User: The target is an HTH asnC-type domain-containing protein from Actinomycetes.

Target sequence: MVALDETDRAILEELRQDARASMTAIADAVHISRAGAHARIKRLTDTGVITGYTVRTDPVLLGHHASAYVTLAIEQATWQAVSERLRSIPEIEHMALVGGDFDVILLVRANDARDLRRIVLEDIQAIPSIRSTRTTLIFEDYPRN

Starting antibody Fv, with heavy (HC) and light (LC) chains each numbered sequentially: VH: QVQLQESGPGLVKPSETLSLTCTVSGFSVSNYIWHWVRQAPGKGLEWLGVIYLDGSADYNTPFTSRLTISVDTSKNQFSLKLSSVTAADTAVYYCARYFFMTFDHWGQGTLVTVSS VL: EIVLTQSPDFQSVTPKEKVTITCRASQSVKKRLHWYQQKPDQSPKLLIKHITELDSGIPSRFSGSGSGTDFTLTINSLEAEDAATYYCQQTGYSDKTFGQGTKLEIK

Predicted structure:
């Protein structure tokens, strides 16, 4: 297993704040050599601690004016098939298998309320093995930086 | 096998209400999503609206003020009412099943003529 | 409103030839682009779903391709029974829309 030291964690935090930071800037920020920072980032990538890089976006400027958490109850032993169909729905930003009263929770981003209703009723609820859904509208998001 | 059959009057007078029923065989009407589509003579296909699994409906924007789609689960049917019709509403009307984002089953269609 | 524009509106074709029909969307249709065949006096029939997937029982001479806003239906050796009107359709938005249709006739 991968053991992370304090320097590794500091490098990850620098990259979390600015993934386009130069190797020199990262090395300076965490007080190590440029070669040391490069080696650590390579190891973090090769071992799968770093799985990729992405951009942060504003959902409203992308046209996502209606968002919701959608909770699902599904038939036991059907998660593989249900998850495969859910992954084909581009409006689902995140999904998780959860414990408690429901089996799955989805984050859905839609253009507007009519589109959100369509996605839930046409794309999600029509999947075989879904016993019930519940939609909870999101009025404001508070993402972590 | 799913079978869909449209039924209703073939002739409707202008300003009256066009009323059609689609009878579903082979499946429960409450298990699927159903649509209405029409085709004016010599013209293309025009989507009218949908009835969802929870019994609520949604309509193509130009028809929102005139169109009502409903379901009767006891008769295994869903229905269309289009008010204030004109000659422009003369068309073949189709009911269709919506499954995984496609219209995979269609009724035979029924011609409704709007004429005095 | 999503507008689908097909080209050509009409084509007279010889059996065994390759036929190409295009469909252009006014904006992305989220891969929800389908093709229907309608023979005279018949209901539409689902032909290709999700751009490229043949529906069950559809002959392999039919194929679909495309991405983004530009899509193509290809018939690779036309048979006489393929004389019909072909429609593209999008289901990626609340208002479902069809292209205006492309009529194929046999010379």

Expert: Every structure and effect discussed here is predicted, and nothing rests on measurement.

User: HC F99, in CDR-H3, has no steady contact with the target. Does HC F99D do anything to binding at all?

Expert: Yes, it is predicted to strengthen it, and this becomes the working design. HC D99 forms a salt bridge with target R85, which probably outweighs the lost hydrogen bond between the HC A57 backbone and target R117.

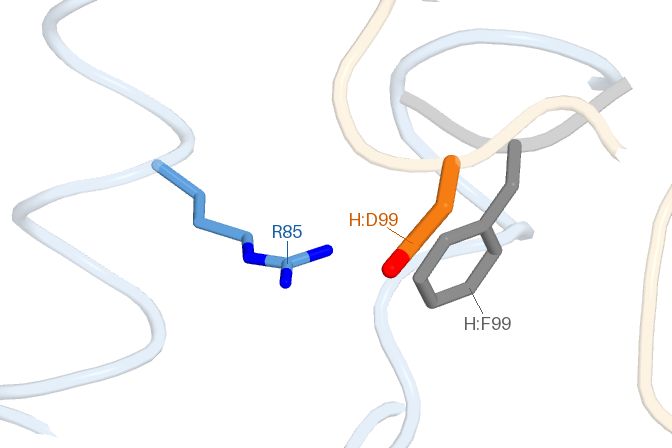
HC F99D beside target R85, with the old side chain gray, the new one orange and target residues blue. Dashes in these pictures mark polar contacts in a single prediction; a bond that most other predictions lack is treated as absent in the text.

User: LC D95, in CDR-L3, makes a salt bridge with target R114. What is the net effect of LC D95Y?

Expert: A large loss in predicted binding, so the edit is dropped. The complex cannot be modelled reliably, but removing the charged partner of target R114 is a plausible cause.

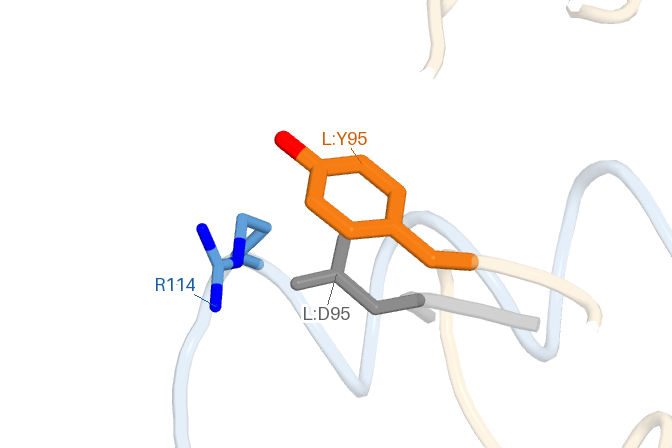
LC D95Y beside target R114.

User: Does LC D95W, replacing that same salt-bridging aspartate, hold the target more tightly?

Expert: Seemingly not; its predicted grip loosens greatly, and the aspartate stays. Again no dependable arrangement emerges. A bulky, uncharged ring seems a poor substitute for the carboxylate.

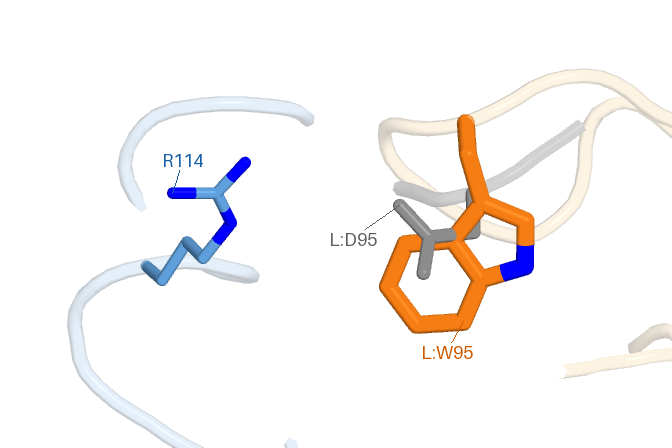
LC D95W beside target R114.

User: HC Y52, in CDR-H2, lies against target R117, L121 and E122. Which way does binding move with HC Y52T?

Expert: Upward: predicted binding improves, and the edit joins the working design. HC T52 touches only target L121. HC V50 now meets target E122 and HC T61 hydrogen-bonds to target R114, although HC L53 leaves target A126 and HC D58 nears the like-charged target E122. The smaller residue may let its neighbors settle closer.

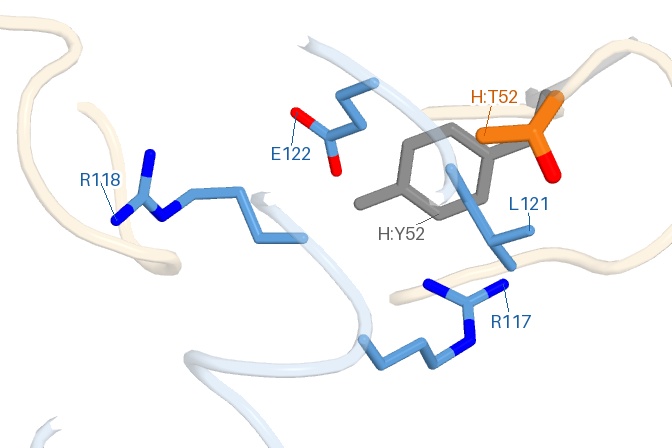
HC Y52T among target R117, R118, L121 and E122.

User: LC R32, in CDR-L1, touches target P90, forms salt bridges with target E91 and D123, and sits near the positive target R118. Rate LC R32L: helps, hurts, or neutral?

Expert: It hurts predicted binding badly and is discarded. Leucine keeps only the contact with target P90. HC T61 and LC S94 lose hydrogen bonds to target R114, and LC K30 stops packing against target E91. A purely nonpolar side chain probably serves this acidic patch poorly.

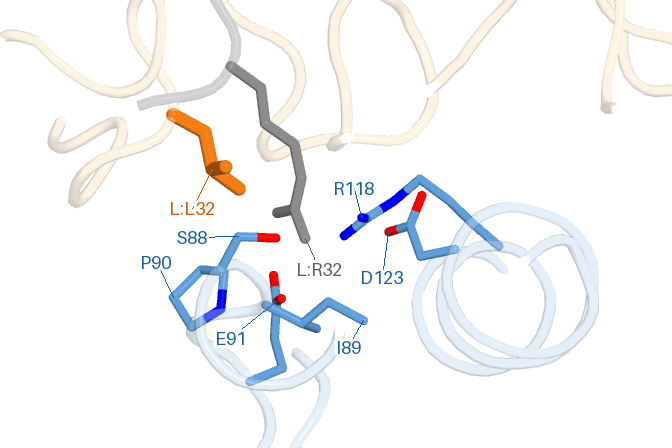
LC R32L near target P90, E91, R118 and D123.

User: LC K30, also in CDR-L1, pairs with target E91 and D115, close to target R118. Does LC K30R make a better or a worse binder?

Expert: Neither; predicted binding stays comparable, and lysine remains. Arginine rests against target P90 and E91 without the salt bridges, suggesting that they add little overall.

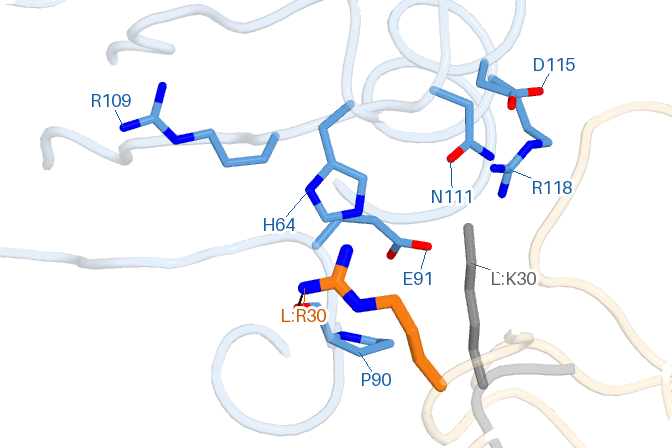
LC K30R near target P90, E91, D115 and R118.

User: LC D95 still pairs with target R114. With HC Y52T now in place, does LC D95Y do anything to binding?

Expert: Yes, it is predicted to weaken it sharply, so it is left out. No trustworthy structure results, and the apparent need for aspartate survives the heavy-chain change.

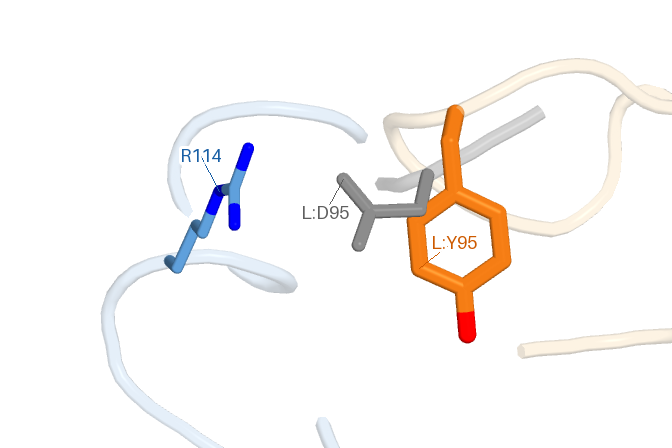
LC D95Y beside target R114.

User: HC I33, in CDR-H1, contacts target E122 and A126. What is the net effect of HC I33V?

Expert: A net gain in computed binding, and the working design takes it on. Valine still touches target E122 but releases target A126, which HC L53 regains, while HC T52 now reaches target E122. Removing a methyl group may give CDR-H2 room to fit more snugly.

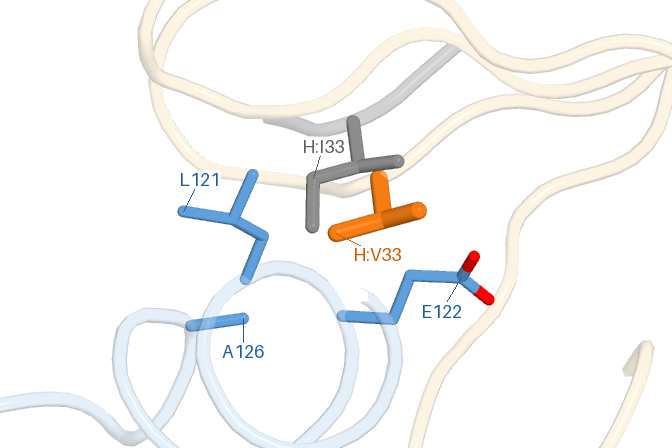
HC I33V near target L121, E122 and A126.

User: HC F100, in CDR-H3, leans on target R85. Does the HC F100Y design hold on more tightly?

Expert: Seemingly not; its modelled grip stays similar, so phenylalanine is kept. Tyrosine meets the same arginine, and its hydroxyl appears to add nothing.

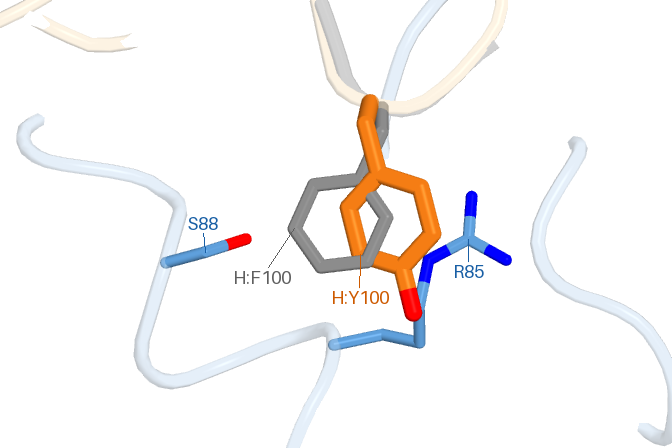
HC F100Y beside target R85 and S88.

User: In the working design, LC K30 now just rests against target P90. In which direction does LC K30H move binding?

Expert: In neither, by prediction, and the edit is set aside. Histidine trades that contact for a hydrogen bond to target N111, apparently an even exchange.

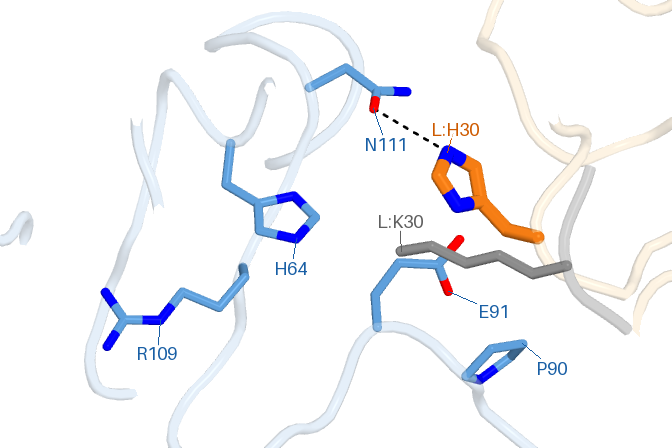
LC K30H near target P90, E91 and N111.

User: LC R32 lies against target P90 and E91 and pairs with target E91 and D123, still near target R118. Does LC R32Y help, hurt, or make no difference?

Expert: It is predicted to be neutral, and arginine stays. Tyrosine preserves the packing and hydrogen-bonds to target E91, which also regains its salt bridge with LC K30. Nearby contacts with target D115, R118 and D123 are lost. Set against leucine, this suggests that polar contact with target E91 matters more than positive charge here.

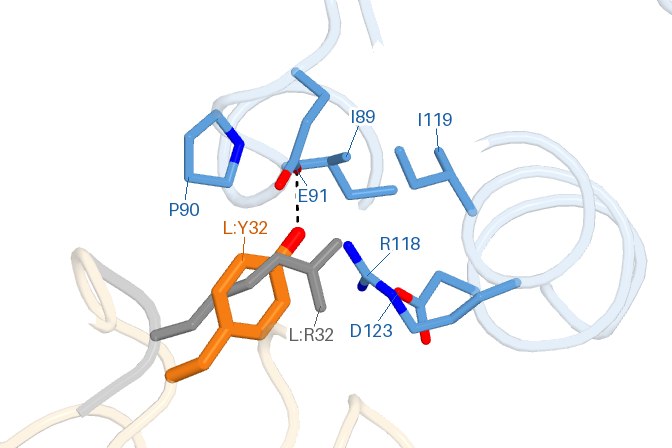
LC R32Y near target P90, E91, R118 and D123.

User: LC S94, in CDR-L3, touches target R114 and hydrogen-bonds to target D115 through backbone and side chain. Is LC S94T a better or a worse binder?

Expert: Neither; it is expected to bind comparably and is not adopted. Threonine keeps those contacts, probably because it also carries a hydroxyl. Meanwhile, target R117 swaps a hydrogen bond with HC S56 for a salt bridge with HC D58.

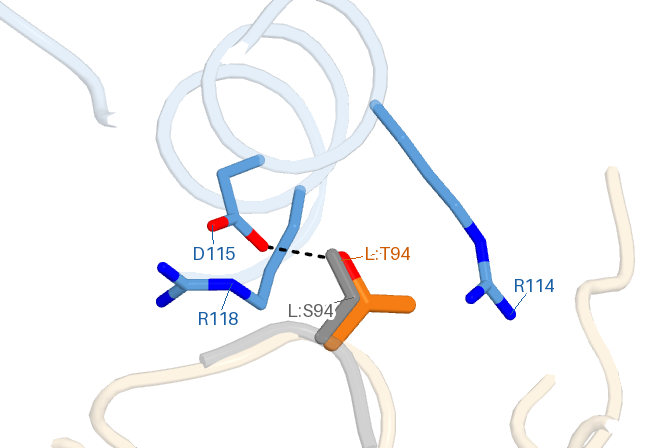
LC S94T near target R114, D115 and R118.

User: HC D54, in CDR-H2, only grazes target L121. Does HC D54E affect binding at all?

Expert: Not really; the prediction is neutral, and aspartate remains. Glutamate brushes target L121 and Q125, while HC T52 slips off target E122. The position seems too peripheral for the extra length to matter.

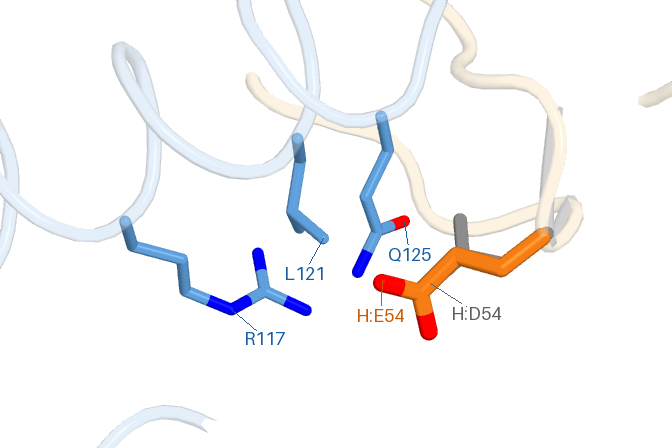
HC D54E near target R117, L121 and Q125.

User: HC V50, also in CDR-H2, sits against target E122. What is the net effect of HC V50I?

Expert: A net loss in predicted binding, so valine stays. Isoleucine still touches target E122, but HC V33 no longer does, and HC Y98 stops packing against target D123. LC K30 gains a salt bridge with target E91, evidently too little to compensate. The added methyl group may crowd its neighbors.

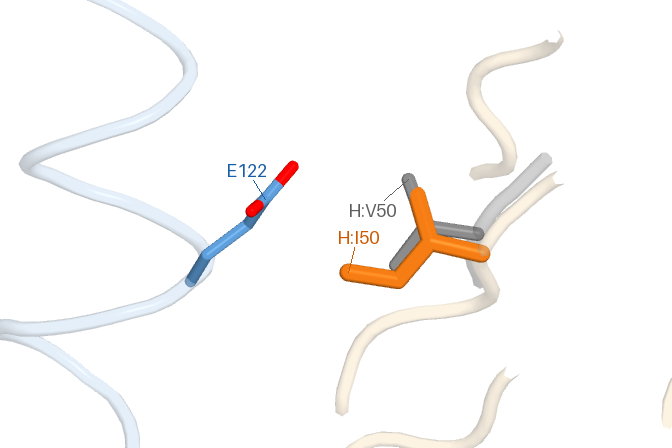
HC V50I beside target E122.

User: Which design comes out best overall?

Expert: The one carrying HC I33V/Y52T/F99D, with the light chain unchanged. It is predicted to bind far better than the start, with moderate confidence in the modelled interface.

Final sequence: VH: QVQLQESGPGLVKPSETLSLTCTVSGFSVSNYVWHWVRQAPGKGLEWLGVITLDGSADYNTPFTSRLTISVDTSKNQFSLKLSSVTAADTAVYYCARYDFMTFDHWGQGTLVTVSS VL: EIVLTQSPDFQSVTPKEKVTITCRASQSVKKRLHWYQQKPDQSPKLLIKHITELDSGIPSRFSGSGSGTDFTLTINSLEAEDAATYYCQQTGYSDKTFGQGTKLEIK

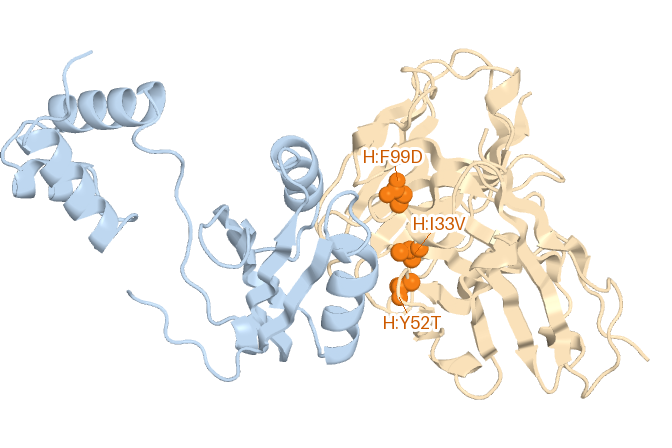
The whole final complex, with the target pale blue, the binder pale orange and the HC I33V/Y52T/F99D side chains as orange spheres.

User: What does this target want from a binder?

Expert: The predictions favor acidic partners for its arginines: HC D99 for target R85, and LC D95 for target R114, which HC D58 also engages. Around target L121 and E122 they favor compact side chains, namely HC V33, V50 and T52. At LC 32, they favor a residue that can both lie against target P90 and make polar contact with target E91, as arginine and tyrosine do.

HC Y98, HC M101 and LC K96 also contact the target's acidic E122 and D123 stretch, though no edit tests them. The substitutions tried at HC 54, HC 100, LC 30 and LC 94 change little. The predictions argue against large aromatics at LC 95, leucine at LC 32 and extra bulk beside target E122.